# Shaping a minibinder around an exposed phenylalanine

A phenylalanine lies on a helix of the target, the only aromatic side chain in a site rich in aspartates. The target is apoptosis-associated speck-like protein containing a CARD, from Clupeoidei, and the binder is a 64-residue miniprotein that meets it with two helices.

Target sequence: MAVNSLDLLFRTLDDLESEDLKRFRTYLFDSEGNMEGFEPIPKGKLEDSDATDVASKMKEAYGGEGSVKMTLTILRKMNLNNLADKLERDAAESGKREGETVTHSTHAHV

Starting binder: NEANLTEAERRRAIRKLREKIRIIYYLIYNIISQGGLGDPEGRRLIRRLRIRLIIAQRRLRRLQ

Folding the sequences together gives this model.
């Protein structure tokens, strides 16, 4: 994948205060907080999890792109829009570096 | 005193700390492999991760 999601997740989650991280974990195990098609992470697995643990468990559960998408969804639901905007920018930068080689986009043909 | 934990609780705590340490090393490796040492944000994240690593290692040592 073009994006190192684990680093993006940690960077974003590390900026959360402990109370916000606790709320974030609640959204991960609460079925009302989850996106369609994403299984909640069991509460027992999230208990006492810090930013490193949560990032790893999300990557394991949702994959790279799914983890970023789920994180954005939860941050928006928590009204942490500045953090969600930052994650969107960081994700775009990571994808831009990986996909900087453009195939036929400026096309002058043979 | 950590000695008040049951054997099962101690073993579970040890497993969780070993996994956390493994994750921290992997995060640092990823940042460095992407040129993070040349980037102020990357260096900041590595410093924060190293602090977390030291804390986790100390807790693990106390339980063993």
């Amino acid at each position: 994948m073009a994006v190192n999601s684990l680093d993006l997740l940690f960077r974003t989650l590390d900026d959360l205060e402990s109370e916000d991280l606790k709320r974030f974990r609640t959204y991960l195990f609460d079925s009302e907080g989850n996106m369609e098609g994403f299984e909640p992470i069991p509460k027992g697995k999230l208990e006492d999890s810090d930013a490193t643990d949560v990032a790893s468990k999300m990557k394991e559960a949702y994959g790279g792109e799914g983890s970023v998408k789920m994180t954005l969804t939860i941050l928006r639901k928590m009204n942490l829009n500045n953090l969600a905007d930052k994650l969107e920018r960081d994700a775009a930068e990571s994808g831009k570096r990986e996909g900087e080689t453009v195939t036929h986009s400026t096309h002058a043909h043979v | 005193n950590e000695a008040n934990l049951t054997e099962a609780e101690r073993r579970r705590a040890i497993r969780k700390l070993r996994e956390k340490i493994r994750i921290i090393y992997y995060l640092i490796y990823n940042i460095i492999s992407q040129g993070g040492l040349g980037d102020p944000e990357g260096r900041r994240l590595i410093r924060r991760l190293r602090i977390r690593l030291i804390i986790a290692q100390r807790r693990l040592r106390r339980l063993q």

That phenylalanine is F10, and the surrounding target surface includes L6, D7, R11, D14, D15, D50, T52 and D53. Each candidate makes one or two swaps in the template, meaning the best design so far. All structures and outcomes here are computed, and none is measured in the laboratory.

## 1. N30S and L45Y

In the starting binder, N30 on helix 1 rests against the target's D7, and L45 on helix 2 against its R11. Making N30S and L45Y together is predicted to improve binding, and this candidate becomes the template.

S30 hydrogen-bonds to D7, while Y45 spreads across the target's F10, R11, D14 and D15 and hydrogen-bonds to D15. Tyrosine offers a broad ring with a polar tip, which plausibly suits this mixed surface, but either swap could account for the gain.

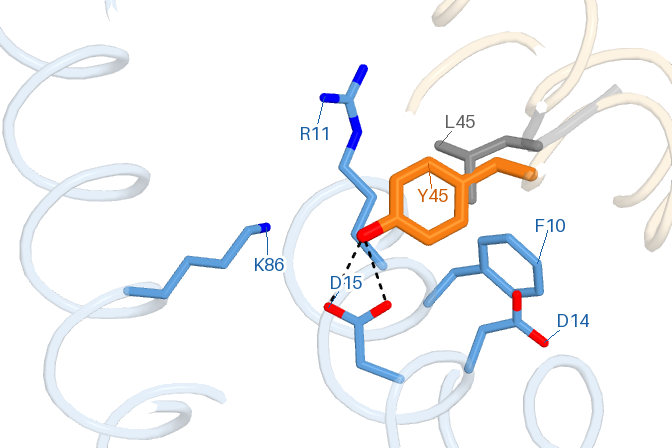
L45Y, with the old side chain in gray, the new one in orange and target residues F10, R11, D14, D15 and K86 in blue. The close-ups each come from a single predicted structure, whose polar contacts are dashed; a bond that most other predictions lack is treated as absent in the text.

## 2. N1S and I31T

N1S alters the binder's first residue, which has no lasting contact with the target. I31T alters a helix 1 residue that only grazes the target's D7 and R11. The candidate ranks far lower, and the template stays.

No reliable bound arrangement emerges. Threonine is more polar than isoleucine and may disturb the binder's own packing, but the sparse contacts do not explain the drop, and the swaps are not tested apart.

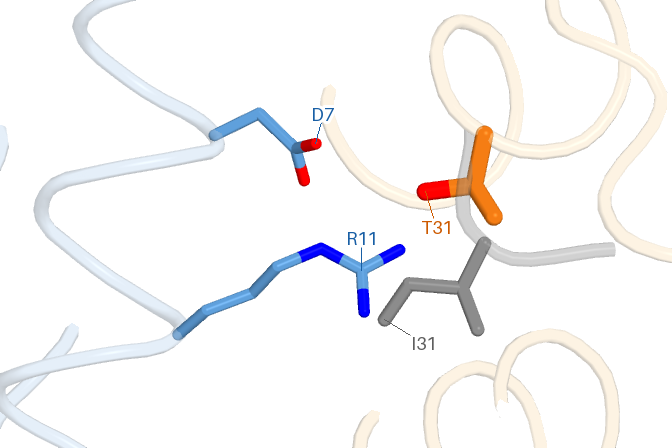
I31T beside target residues D7 and R11.

## 3. R52M

The binder's R52, on helix 2, lies against the target's F10 and forms salt bridges with its D14 and D50. R52M substitutes a flexible, uncharged side chain. The modelled interaction gets stronger, so the swap is kept.

M52 rests on D50, and the binder's R48 gains a hydrogen bond to the backbone of D14. Perhaps the neighbouring arginines crowd each other at D14, and removing one lets the other settle. Even on an acidic surface, a salt bridge need not be the best use of a position.

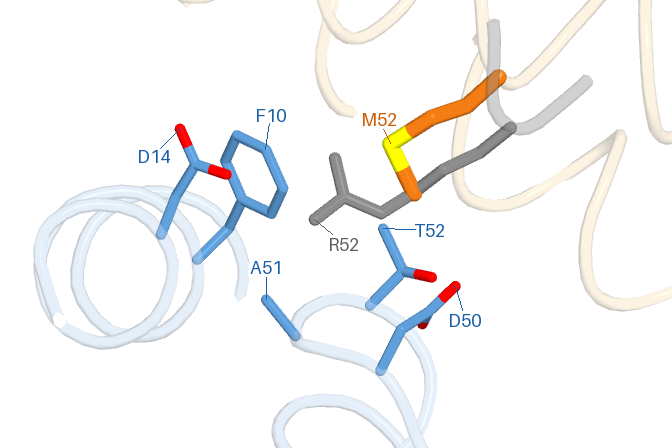
R52M among target residues F10, D14, D50, A51 and T52.

## 4. S30K and Q34S

On helix 1 of the template, S30 hydrogen-bonds to the target's N4 and D7, and Q34 also bonds to D7. With S30K and Q34S, predicted binding is about the same, and neither swap is adopted.

K30 leans on D7 and reaches the target's E98 for a salt bridge, while S34 merely brushes the target's R97. The new charge pair may roughly repay the lost hydrogen bonds.

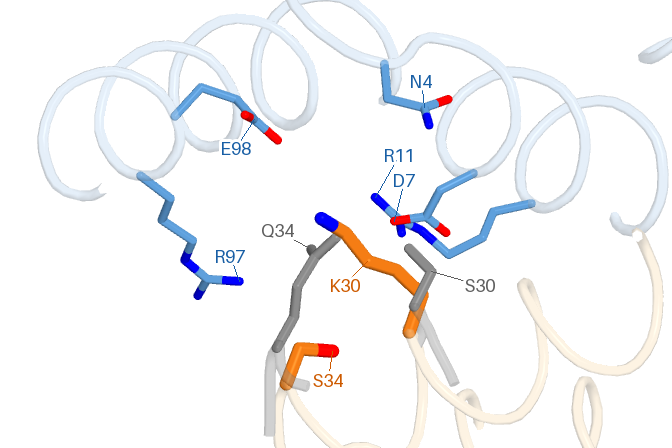
S30K and Q34S with target residues N4, D7, R11, R97 and E98.

## 5. E41P and R48I

E41P and R48I both fall on helix 2. In the template, E41 forms a salt bridge with the target's K86, while R48 lies against the target's D14, pairing with its charge and hydrogen-bonding to its backbone. This candidate is expected to be a much weaker binder and is set aside.

It cannot be placed on the target with confidence. Both swaps remove a charged partner, and proline can also distort a helix, so either could be responsible.

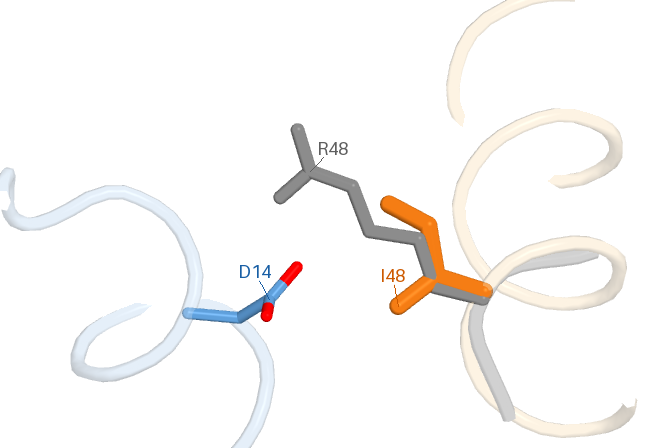
R48I near target residue D14, with the variant laid onto the template's pose.

## 6. S30A and R48E

S30A removes the binder hydroxyl that bonds to the target's N4 and D7, and R48E reverses the charge facing the target's D14. The pair is predicted to diminish binding sharply, leaving the template unchanged.

The position of the binder becomes uncertain. Repulsion between glutamate and D14 is a likely cause, although the loss of the serine's hydrogen bonds may contribute.

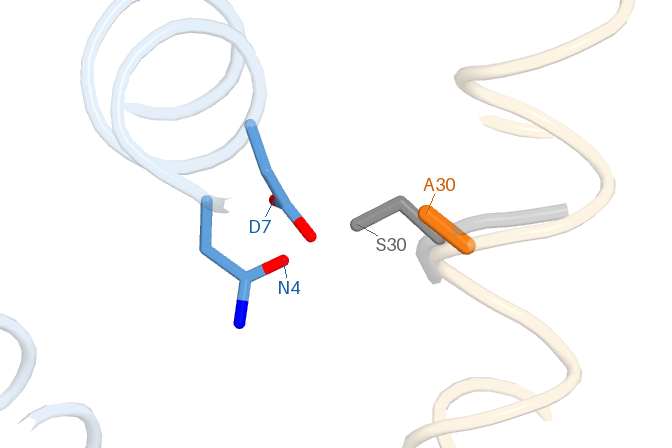
S30A near target residues N4 and D7, with the variant laid onto the template's pose.

## 7. I23V and M52Y

I23V shortens a helix 1 residue that just skims the target's S56, and M52Y puts a ring in place of the methionine resting on the target's D50. The candidate ranks higher and takes over as the template.

Y52 sits against the target's F10, D50 and T52 and hydrogen-bonds to D14, while the binder's R48 gives up its bond to the D14 backbone. V23 makes only faint contact with the target's L6 and S56. The tyrosine's wider coverage is a plausible reason for the gain, though its effect cannot be separated from the valine's.

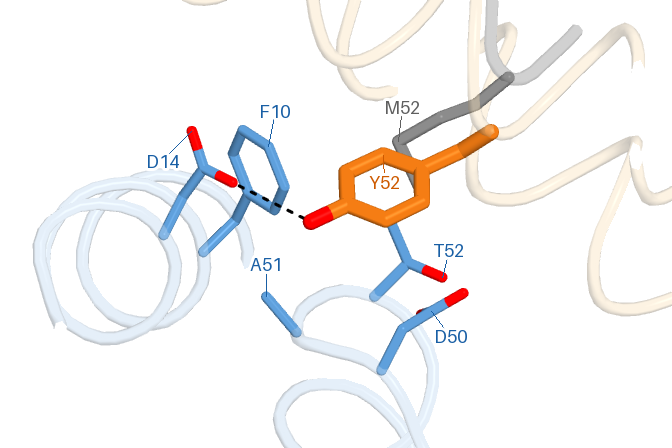
M52Y among target residues F10, D14, D50, A51 and T52.

## 8. I31N and R48M

I31N puts a polar amide where the binder lightly touches the target's D7 and R11. R48M keeps a long side chain but drops the charge that pairs with the target's D14. The modelled interaction gets much weaker, and both swaps are discarded.

No convincing complex is predicted. Every candidate that replaces R48 fares badly, which suggests that its salt bridge matters. Yet each carries a second swap, and I31 also changes in candidate 2, so the blame remains unsettled.

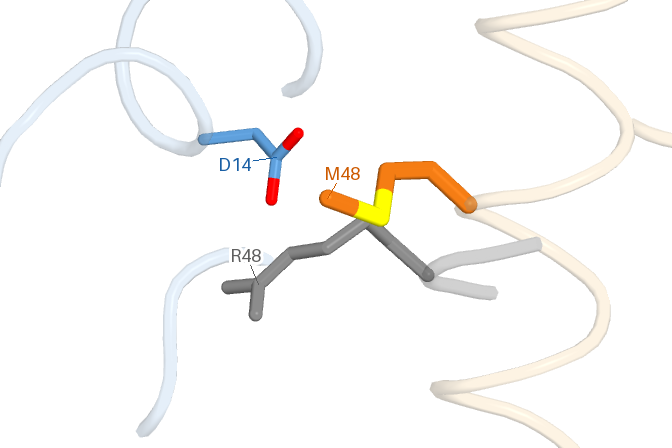
R48M beside target residue D14.

## 9. K16R

K16R exchanges one positive side chain for another at a helix 1 position with no persistent target contact. The candidate ranks about level with the template, which keeps its lysine.

R16 does not engage the target either. With the charge preserved and no partner close by, there is probably little for the swap to affect.

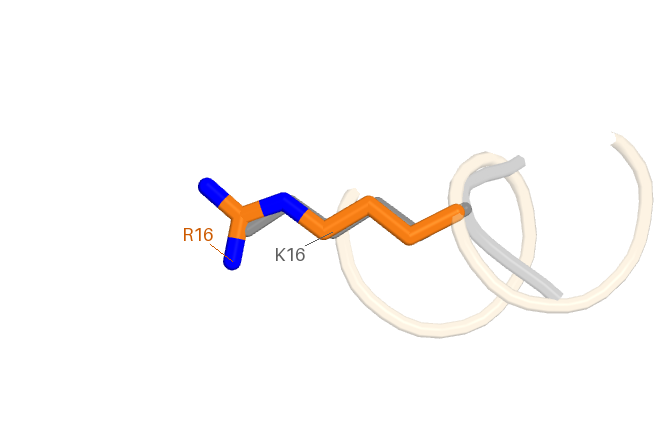
K16R, with no target residue close enough to be drawn.

## 10. I54V

The binder's I54 sits on helix 2 without a regular partner on the target, and I54V trims it by one carbon. Predicted binding is essentially unchanged, and the swap is not carried forward.

V54 also stays clear of the target. Elsewhere, the binder's S30 loses its hydrogen bond to the target's N4, hinting that this particular bond contributes little.

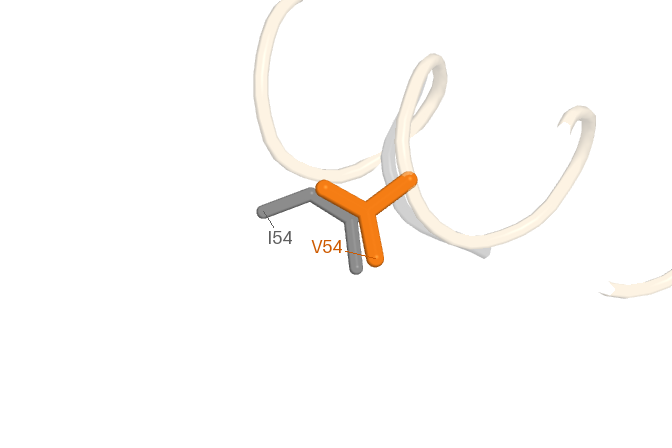
I54V, with no target residue near enough to show.

## 11. E2D and Y29R

E2D shortens an acidic residue in the binder's opening loop, and Y29R adds a positive charge to helix 1. Neither original residue holds a contact with the target. The modelled interaction stays much as it is, and so does the template.

Neither replacement finds a partner. Extra positive charge apparently offers little at a position that does not meet the target's aspartates.

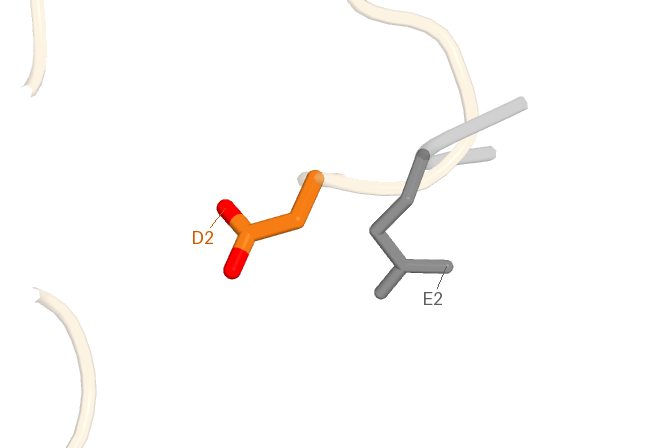
E2D, with no target residue within drawing range.

## 12. I24T and L27F

On helix 1, I24 rests on the target's T52, and L27 nestles among its L6, D7 and F10. Combining I24T with L27F is predicted to impair binding severely, so the template stands.

T24 hardly reaches T52, while F27 touches L6, F10 and T52 but leaves D7. The binder also loses Y26's hydrogen bond to the target's N4 and Y45's packing against D15. Changes on both helices suggest that the bulkier ring shifts the whole binder, although this pair alone cannot establish which swap is responsible.

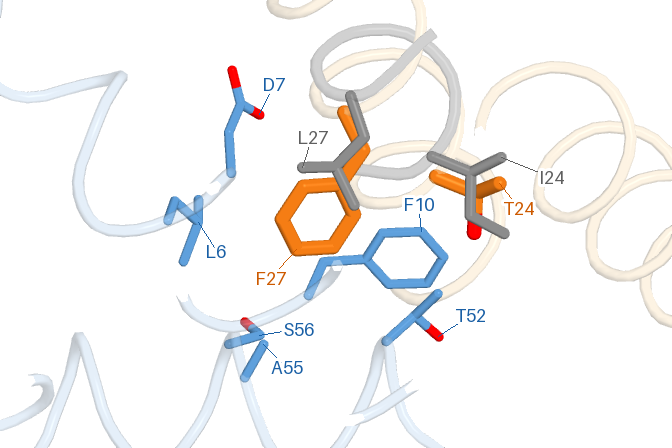
L27F and I24T with target residues L6, D7, F10, T52, A55 and S56.

## 13. K20H

The binder's K20, on helix 1, forms salt bridges with the target's D50 and D53 and lies along D53. With K20H as its only swap, the candidate ranks far lower and is dropped.

H20 still touches D53 and hydrogen-bonds to the target's D50 and T52. The binder's V23 and L27 even gain packing against S56 and T52, respectively. Histidine is shorter than lysine and mostly neutral, so these contacts probably cannot make up for the lost charge pairing.

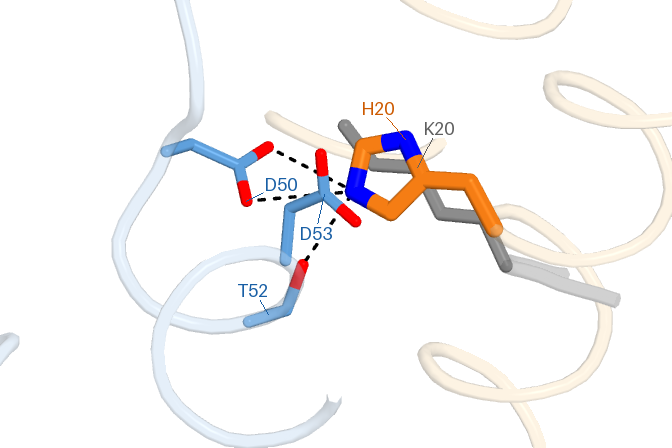
K20H facing target residues D50, T52 and D53.

## 14. K20F

K20F replaces the same lysine, paired with the target's D50 and D53, with a nonpolar ring. The result is expected to be a far weaker binder, and K20 stays.

This time no dependable binding geometry is found. Phenylalanine offers the carboxylates neither a charge nor a hydrogen bond. Together with the histidine result, this points to a need for positive charge here.

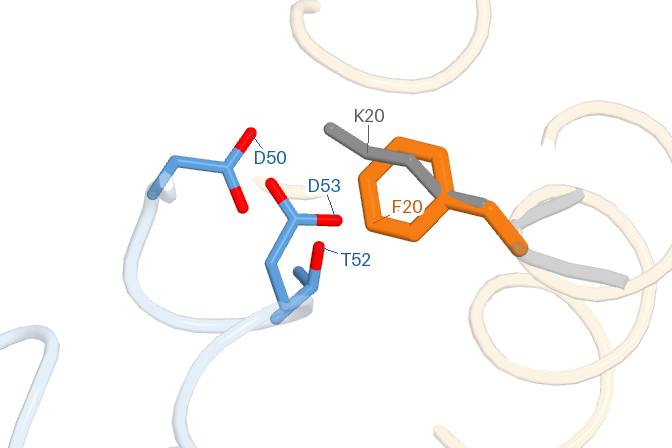
K20F near target residues D50, T52 and D53, with the variant laid onto the template's pose.

## 15. S30Q and Y45L

S30Q lengthens the binder residue that bonds to the target's N4 and D7. Y45L restores the original leucine where tyrosine covers the target's F10, R11, D14 and D15. These swaps are predicted to diminish binding greatly and are not retained.

Q30 only grazes N4, and L45 reaches R11 alone. The binder also loses Q34's hydrogen bond to D7 and E41's salt bridge with K86. As in candidate 1, the small serine and broad tyrosine seem to fit well, but their separate contributions remain unknown.

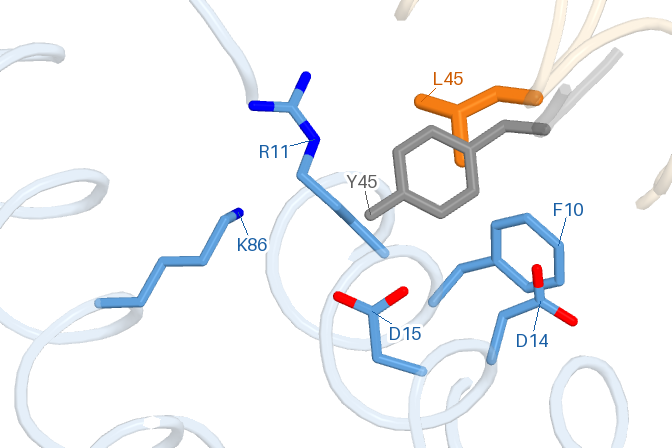
Y45L with target residues F10, R11, D14, D15 and K86.

## 16. I24T

I24T now appears alone, changing the helix 1 residue that rests on the target's T52. The ranking hardly moves, and the template keeps I24.

T24 makes only glancing contact with T52. The binder's Q34 gains a hydrogen bond to the target's R11, while Y52 loses its packing against F10 and its bond to D14, changes that may offset each other. Since threonine is tolerated alone, the large drop in candidate 12 most likely comes from L27F, by itself or in combination.

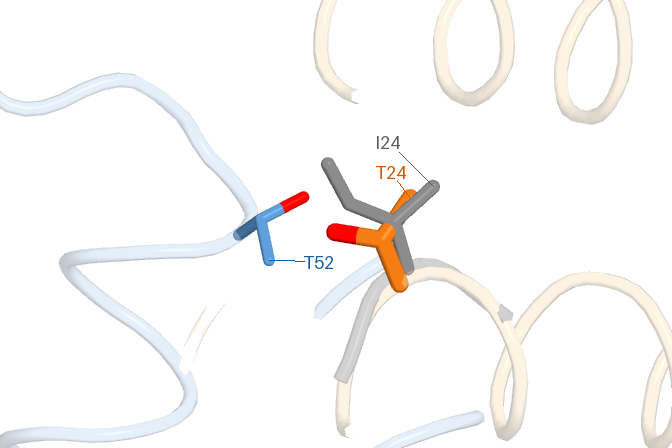
I24T beside target residue T52.

## 17. L49M

The binder's L49, on helix 2, presses against the target's F10. L49M trades its branched side chain for a longer, unbranched one that is also hydrophobic. The modelled interaction gets far weaker, and the swap is rejected.

M49 still meets F10, although the binder's Q34 loses its hydrogen bond to the target's D7. Leucine's shape may hold the helices in a better position, but the contacts do not fully explain so large an effect.

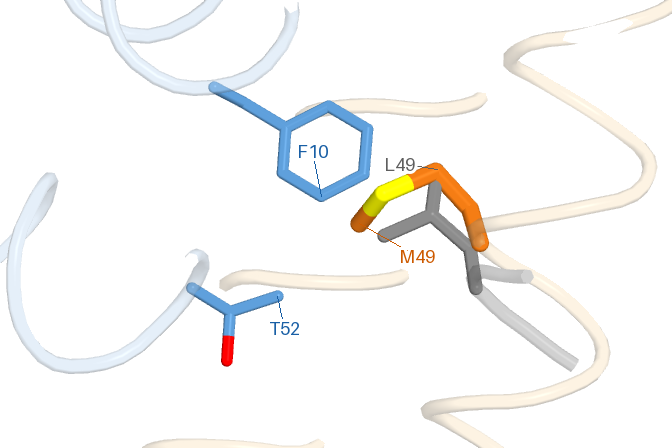
L49M beside target residues F10 and T52.

## The resulting design

The best design overall is candidate 7, which ranks far higher than the starting binder. It carries I23V, N30S, L45Y and R52Y, the last reached by way of methionine, and its interface is predicted with confidence.

Final binder: NEANLTEAERRRAIRKLREKIRVIYYLIYSIISQGGLGDPEGRRYIRRLRIYLIIAQRRLRRLQ

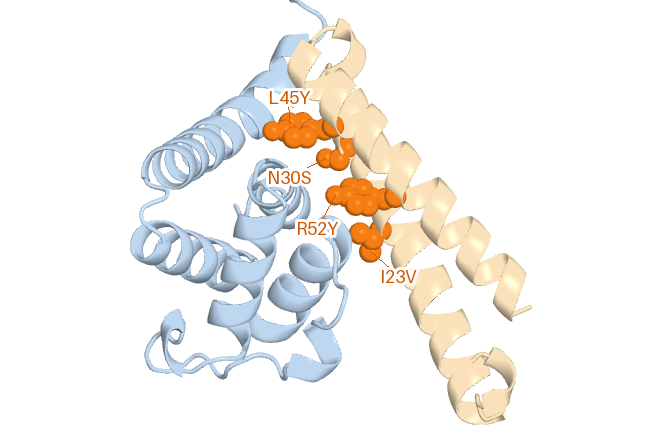
The whole final complex, with the target in pale blue, the binder in pale orange and side chains that differ from the start as orange spheres.

## What this target wants from a binder

The predictions favor close hydrophobic packing around the target's F10, supplied by leucines at binder positions 27 and 49. Beside them, the best design has tyrosines at 45 and 52, whose rings meet F10 and whose hydroxyls can bond to the target's D15 and D14. Each tyrosine arrives with another swap, so its individual value is inferred.

Around this center, the predictions favor precisely placed polar groups. The clearest case is the binder's K20, whose positive charge faces the target's D50 and D53. Paired swaps also support an arginine at binder position 48 against D14 and a small hydrogen-bonding residue at 30 near D7. Binder positions 2, 16, 24, 29 and 54 tolerate the swaps tried, without predicted gain.

The changes to avoid are removing the charge at binder position 20, using methionine at 49 and, with less certainty, enlarging 27, replacing R48 or making I31 polar. Positive charge is not favored everywhere on this acidic site: at binder position 52, uncharged methionine ranks above arginine.